Designing a small helical binder for the sporulation protein YqfC

A tyrosine on a beta strand was the landmark of this site on YqfC, a sporulation protein from unclassified Lachnospiraceae. Around it lay mostly hydrophobic strand residues, with charged side chains on the neighboring loops.

The target sequence: MRERITDQLQLPTDIMLGAAILTLSDNRILKVENVQGILGCDEKQIRIMTKHFRITIYGTALMVVSYSRDEVLIKGMIDELHYTSREDGA

The starting binder, 69 residues long: SEEEIREELKDEAKEILNKVFWIDYETTEELEEAEKEGDKEKAEILEDLLDILEAMIHFLIFVILILSN

Predicted structure:
């Protein structure tokens, strides 16, 4: 009962498991968590696959500066974040 | 010239990095399928490959950063 309220403050449930989390600092730094992979990357465009969406980052001087199994750190001048539903449209 | 060589090496490293990113994504998908099928031997091989690919990605990012500075 009261434990459910506390759980809401900590972490999402199974519904949100695997959701991509984007943290944008100004228009210069983008961290993306829960990434499945990078489909393509150049100075103008970075394409990322996540569980629910394909995310395309548009900008200039874009660079992946850190990469791990589930987290990507991108620097540059970020103009647009475009979400495309994956085939199954959850 | 020296600056032409530096730019050419940076472009080559970026091209390689894009190929390694693609393989890393495809390998991740294959691992998920192997786990769904219960193929433990294939999953272990794919996990080892992912470790190698991630190391390659880190190295290439480092090379590109050095060539940019």
């Amino acid at each position: 009962m009261r434990e459910r309220i506390t759980d809401q403050l900590q972490l999402p449930t199974d519904i949100m498991l695997g959701a991509a989390i984007l943290t944008l600092s100004d228009n210069r730094i983008l961290k993306v968590e829960n990434v499945q992979g990078i489909l393509g990357c150049d100075e103008k465009q970075i394409r990322i696959m996540t569980k629910h969406f394909r995310i395309t980052i548009y900008g200039t001087a874009l660079m992946v500066v850190s990469y791990s199994r589930d987290e990507v750190l991108i620097k540059g001048m970020i103009d647009e974040l475009h979400y495309t539903s994956r085939e199954d449209g959850a | 010239s020296e600056e032409e060589i530096r730019e050419e090496l940076k472009d080559e490293a970026k091209e390689i990095l894009n190929k390694v990113f693609w393989i890393d994504y495809e390998t991740t998908e294959e691992l998920e399928e192997a786990e769904k099928e219960g193929d433990k031997e294939k999953a272990e091989i794919l996990e080892d490959l992912l470790d190698i690919l991630e190391a390659m990605i880190h190295f290439l990012i480092f090379v590109i950063l050095i060539l940019s500075n």

All structures and effects on binding here were computed, so they are plausible estimates and not measurements.

That tyrosine, the target's Tyr67, met Phe21 and Asp24 from the binder's first helix, and Ile57 and His58 from its second. The first helix also covered much of the target's stretch from Gln36 to Cys41, while the second ran past its Met63 to Arg69. Each new design was made from the best so far, the baseline, and compared with it.

The first design, with glutamate in place of the binder's Ile61, was predicted to associate far less readily than the baseline. The isoleucine, on the second helix, had rested against the target's Val65, and the mutant could not be placed reliably. A carboxylate probably paid heavily to shed water beside a nonpolar side chain.

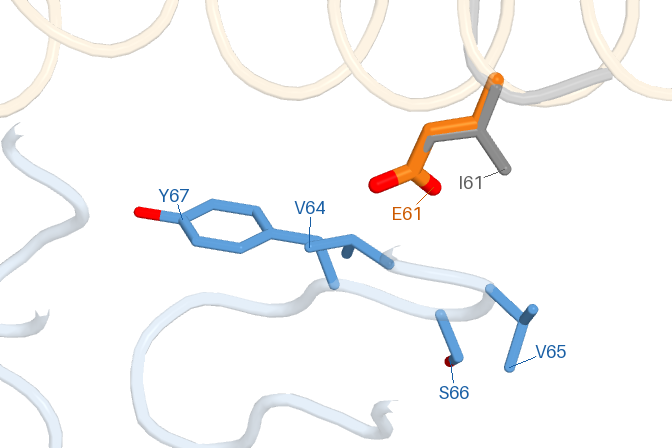
Glutamate (orange) in place of the binder's Ile61 (gray), overlaid on the baseline pose, with target residues Val64 to Tyr67 in blue. The close-ups each come from a single predicted structure, whose polar contacts are dashed; the text counts only contacts that most of the models share.

The computed verdict on leucine in place of the binder's His58 was essentially unchanged binding. This second-helix histidine had hydrogen-bonded to the backbone of the target's Tyr67, whereas leucine packed against that residue. Nonpolar contact may have made up for the lost bond. The baseline kept histidine.

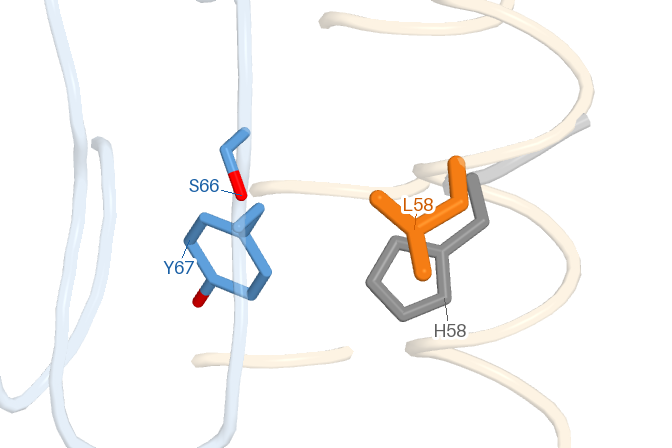
Leucine in place of the binder's His58, beside the target's Ser66 and Tyr67.

What tryptophan in place of Phe21 and leucine in place of Glu54 did to the binder, together, was sharply reduce predicted binding. Phe21 had nestled among the target's Ile38, Val64 and Tyr67, while Glu54, on the second helix, had touched the target's Ser68 and hydrogen-bonded to its Arg69 backbone. No dependable complex emerged, and this design alone could not separate the two effects.

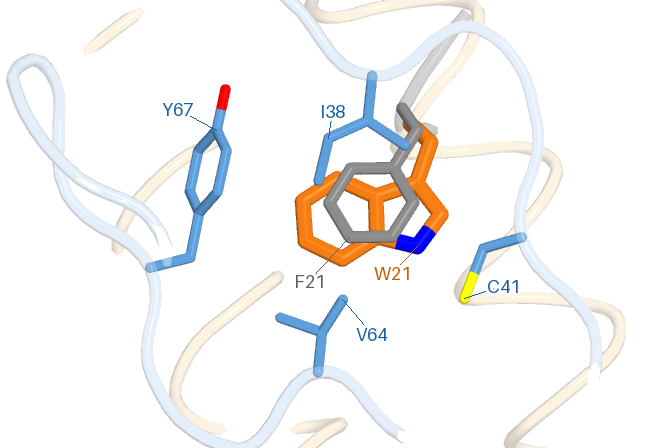
Tryptophan in place of the binder's Phe21, with the target's Ile38, Cys41, Val64 and Tyr67.

With arginines in place of the binder's Asp24 and Ile61, affinity was expected to fall steeply. Asp24 had both packed against and hydrogen-bonded to the target's Tyr67, and Ile61 had covered its Val65. The new arrangement was too uncertain to read. Another charge at position 61 was a plausible cause, though Arg24 could have contributed.

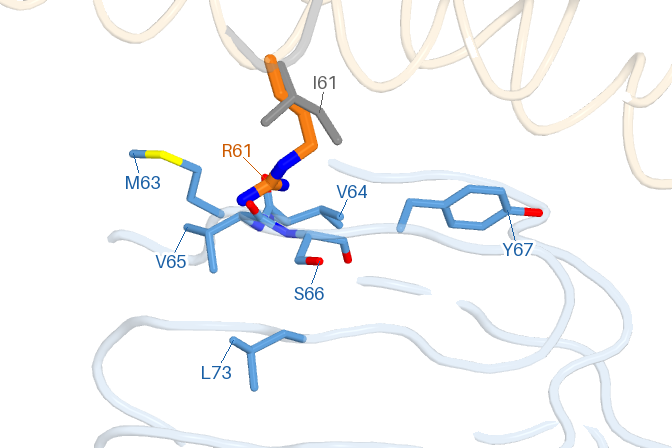
Arginine in place of the binder's Ile61, overlaid on the baseline pose, with the target's Met63 to Tyr67 and Leu73.

Taken on its own, tryptophan in place of the binder's Phe21 appeared to strongly disfavor binding in the prediction. Again no convincing complex formed, so this mutation was enough to account for the earlier pair's decline. The larger ring probably did not fit among the target's Ile38, Val64 and Tyr67.

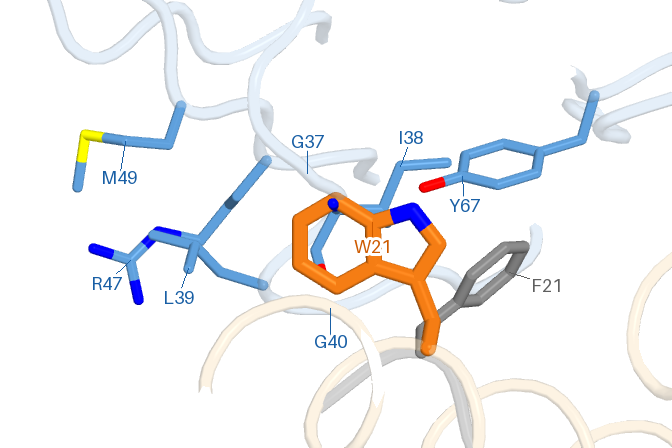
Tryptophan in place of the binder's Phe21, overlaid on the baseline pose, near the target's Gly37 to Gly40, Met49 and Tyr67.

The design with arginine in place of the binder's Lys14 was predicted to associate about as readily as the baseline. Arginine preserved the first helix's salt bridge to the target's Glu43 and added packing there. Elsewhere, the binder's Glu47 gained a backbone hydrogen bond with the target's Arg69, while the binder's Glu29 lost its salt bridge to the target's Arg86. Lysine stayed.

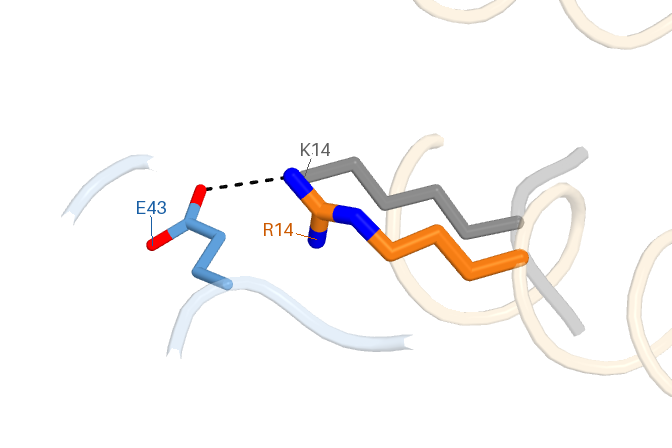
Arginine in place of the binder's Lys14, beside the target's Glu43.

For phenylalanine in place of the binder's Asn18, the computed verdict was greatly reduced binding. From the first helix, asparagine had hydrogen-bonded to the backbone of the target's Cys41. The mutant had no trustworthy position on the target, perhaps because a phenyl ring needs more room and cannot make that bond.

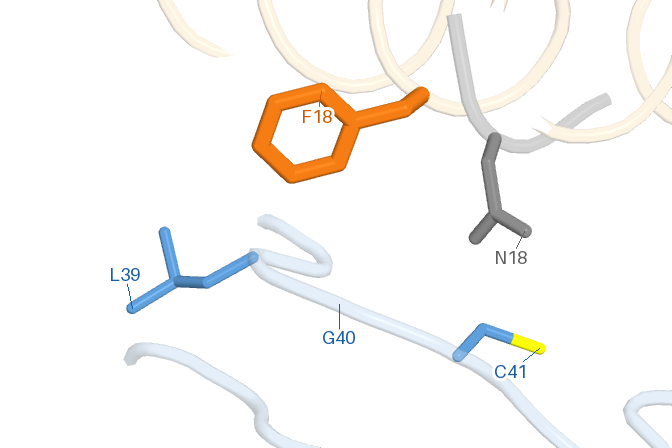
Phenylalanine in place of the binder's Asn18, with the target's Leu39, Gly40 and Cys41.

What methionine in place of the binder's Phe21 did was reduce predicted binding. It still reached the target's Ile38 and Val64 but lost Tyr67. A flexible hydrophobic chain apparently did only part of the flat ring's job.

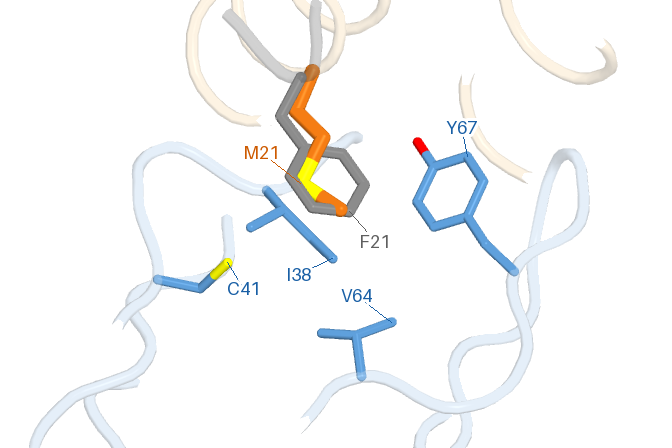
Methionine in place of the binder's Phe21, among the target's Ile38, Cys41, Val64 and Tyr67.

With methionine in place of the binder's Glu29, affinity was expected to increase. This first-helix position exchanged a salt bridge to the target's Arg86 for packing against its Gln36. Salt bridges exposed to water often contribute little, which may explain why the trade paid off. This design became the baseline.

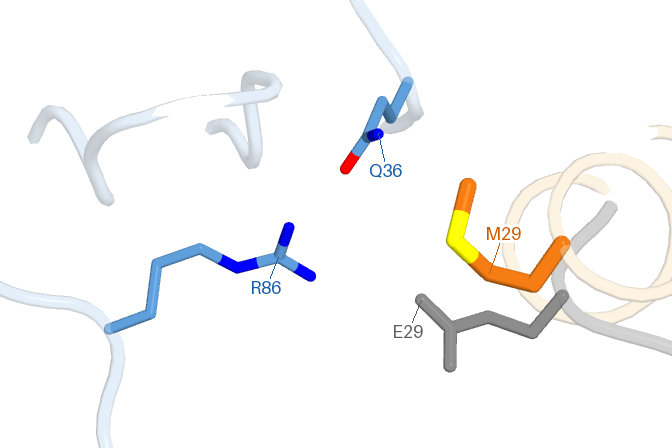
Methionine in place of the binder's Glu29, with the target's Gln36 and Arg86.

By itself, isoleucine in place of the binder's Tyr25 appeared to weaken modelled binding severely. Like tyrosine, it lay against the target's Gln36, Gly37, Leu39 and Met49. However, the tyrosine's hydrogen bond to the target's Arg86, present in the new baseline, disappeared, and the binder's Met29, a turn along the first helix, lost touch with Gln36. A short, branched chain may have covered this surface less well than a ring.

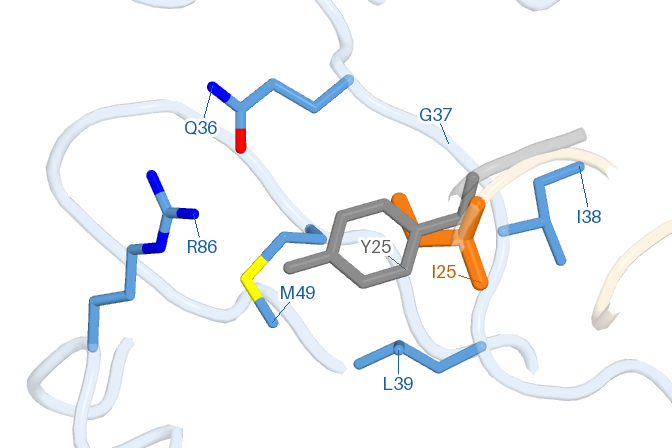
Isoleucine in place of the binder's Tyr25, with the target's Gln36 to Leu39, Met49 and Arg86.

The design with aspartate in place of the binder's Glu32 was predicted to associate about as readily as the baseline. This first-helix glutamate had only grazed the target's Gln36, and aspartate merely brushed its Gln36 and Arg2. Little seemed to be at stake, and glutamate stayed.

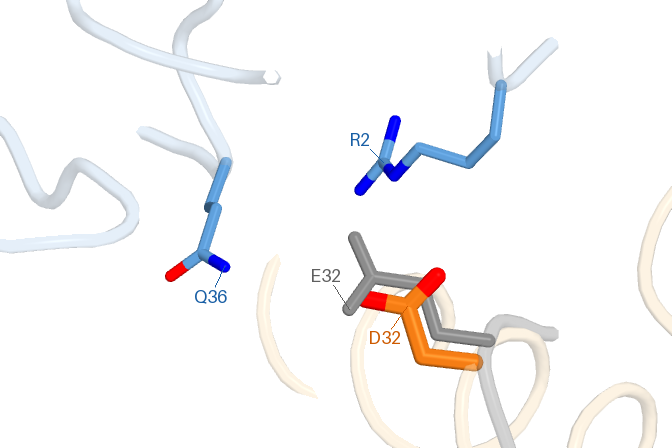
Aspartate in place of the binder's Glu32, near the target's Arg2 and Gln36.

The computed verdict on phenylalanine in place of the binder's Tyr25 was roughly unchanged binding. The ring kept the same packing partners without the hydrogen bond to the target's Arg86, and the binder's Glu54 stopped packing against the target's Arg69. Set beside the isoleucine result, this suggested that the ring mattered much more than the hydroxyl. Tyrosine was retained.

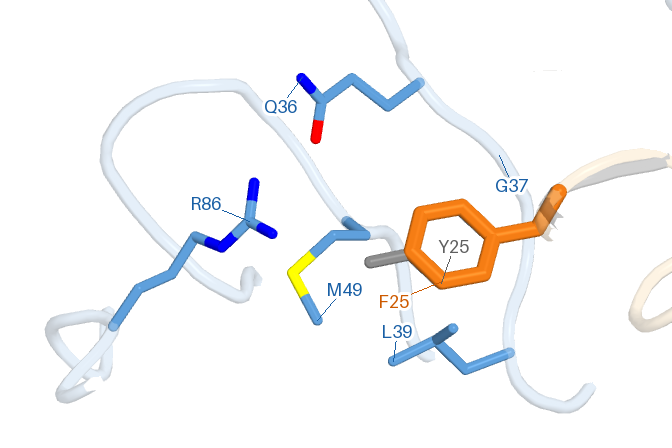
Phenylalanine in place of the binder's Tyr25, with the target's Gln36, Gly37, Leu39, Met49 and Arg86.

What valine in place of the binder's Ile61 did was lower predicted binding. Isoleucine had packed against the target's Val65, whereas valine, one carbon smaller, only skimmed Val64 and Val65. The position seemed to need reach as well as hydrophobicity.

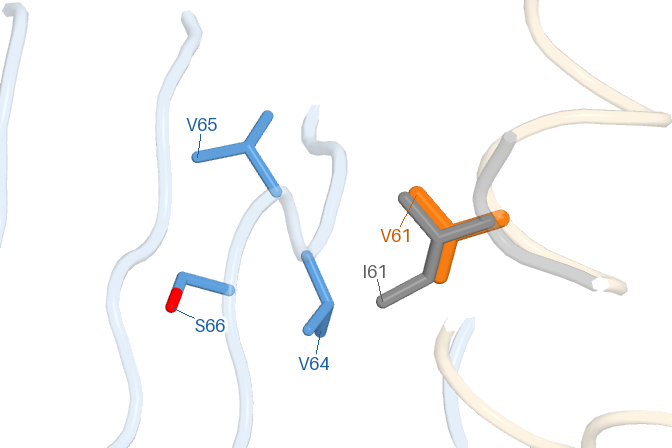
Valine in place of the binder's Ile61, beside the target's Val64, Val65 and Ser66.

With histidine in place of the binder's Phe21, affinity was expected to drop sharply. In this baseline the phenyl ring touched the target's Ile38, Cys41, Val64 and Tyr67, and the mutant yielded no credible binding mode. A smaller, more polar ring probably suited this largely nonpolar patch poorly.

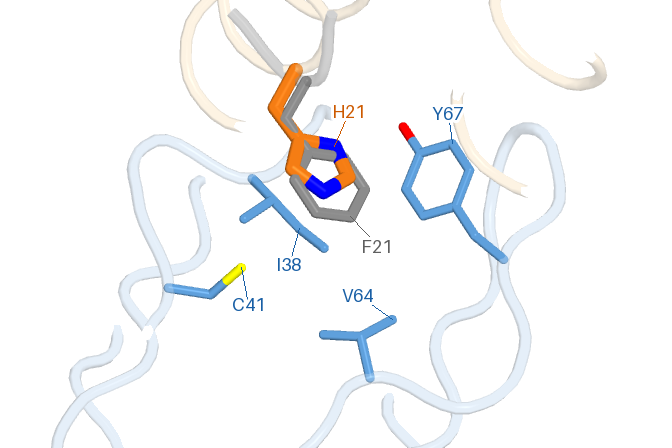
Histidine in place of the binder's Phe21, with the target's Ile38, Cys41, Val64 and Tyr67.

Taken alone, asparagine in place of the binder's His58 appeared to favor binding in the prediction. Like histidine, it hydrogen-bonded to the backbone of the target's Tyr67, while the binder's Asn18 lost its packing against the target's Cys41. These contacts did not explain the gain. The mutation joined Met29 in the baseline.

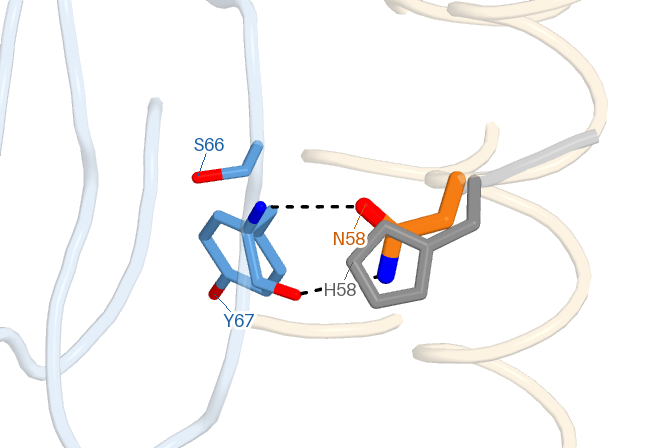
Asparagine in place of the binder's His58, beside the target's Ser66 and Tyr67.

The design with glutamine in place of the binder's Asp24 was predicted to associate about as readily as the baseline. Glutamine kept the packing and hydrogen bond with the target's Tyr67 and also bonded to its Gln36 backbone. The binder's Glu47 gained a salt bridge to the target's Arg69, and the binder's Asn58 settled against Tyr67. The cost of taking polar groups out of water may have offset these additions, and aspartate stayed.

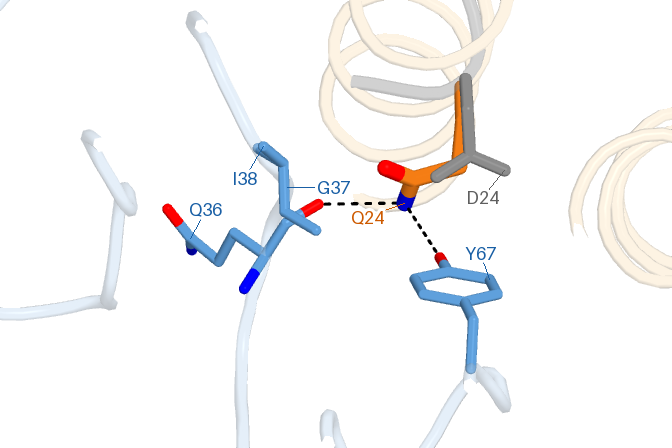
Glutamine in place of the binder's Asp24, with the target's Gln36 to Ile38 and Tyr67.

For leucine in place of the binder's Trp22 together with glutamine in place of its Leu50, the computed verdict was improved binding. Position 22, on the first helix, still leaned on the target's Leu39, and position 50, on the second, on its Arg69. The unchanged partners offered no clear explanation, and neither mutation could be credited alone. Both were carried forward.

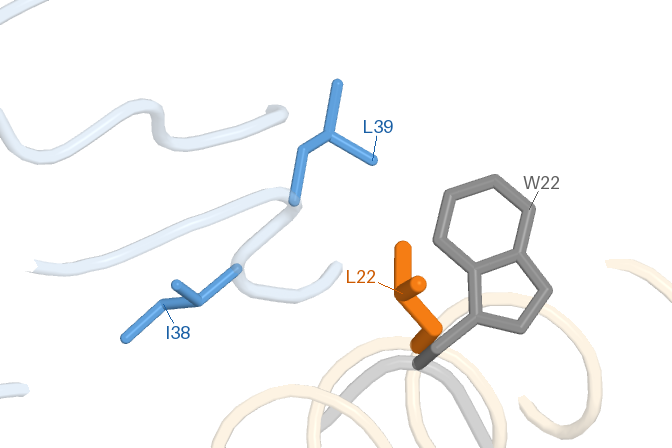
Leucine in place of the binder's Trp22, beside the target's Ile38 and Leu39.

That design, carrying Leu22, Met29, Gln50 and Asn58, was the best overall. It was predicted to bind far better than the starting binder, with a confidently modelled interface.

Its sequence: SEEEIREELKDEAKEILNKVFLIDYETTMELEEAEKEGDKEKAEILEDLQDILEAMINFLIFVILILSN

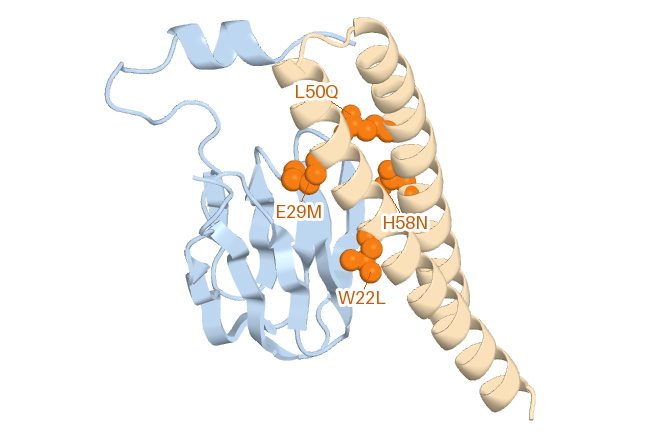
The whole final complex, with the target pale blue, the binder pale orange and side chains that differ from the start as orange spheres.

Overall, the predictions favored closely fitted hydrophobic side chains at binder positions 21, 25 and 61. Position 21 did best with phenylalanine against the target's Ile38, Cys41, Val64 and Tyr67. Position 25 called for an aromatic ring, tyrosine or phenylalanine, over the target's Gln36, Gly37, Leu39 and Met49. Position 61 favored isoleucine, long enough to pack against the target's Val65.

Around this core, the favored binder had asparagines at 18 and 58 bonding to the target's backbone at Cys41 and Tyr67, methionine at 29 against the target's Gln36, and Leu22 with Gln50 as a pair. Lysine or arginine served at binder position 14 opposite the target's Glu43, and aspartate or glutamine at 24 beside its Tyr67. The predictions argued against giving the binder a charged or shorter side chain at 61, a larger, more polar or flexible replacement at 21, a branched aliphatic residue at 25, or a bulky nonpolar ring at 18.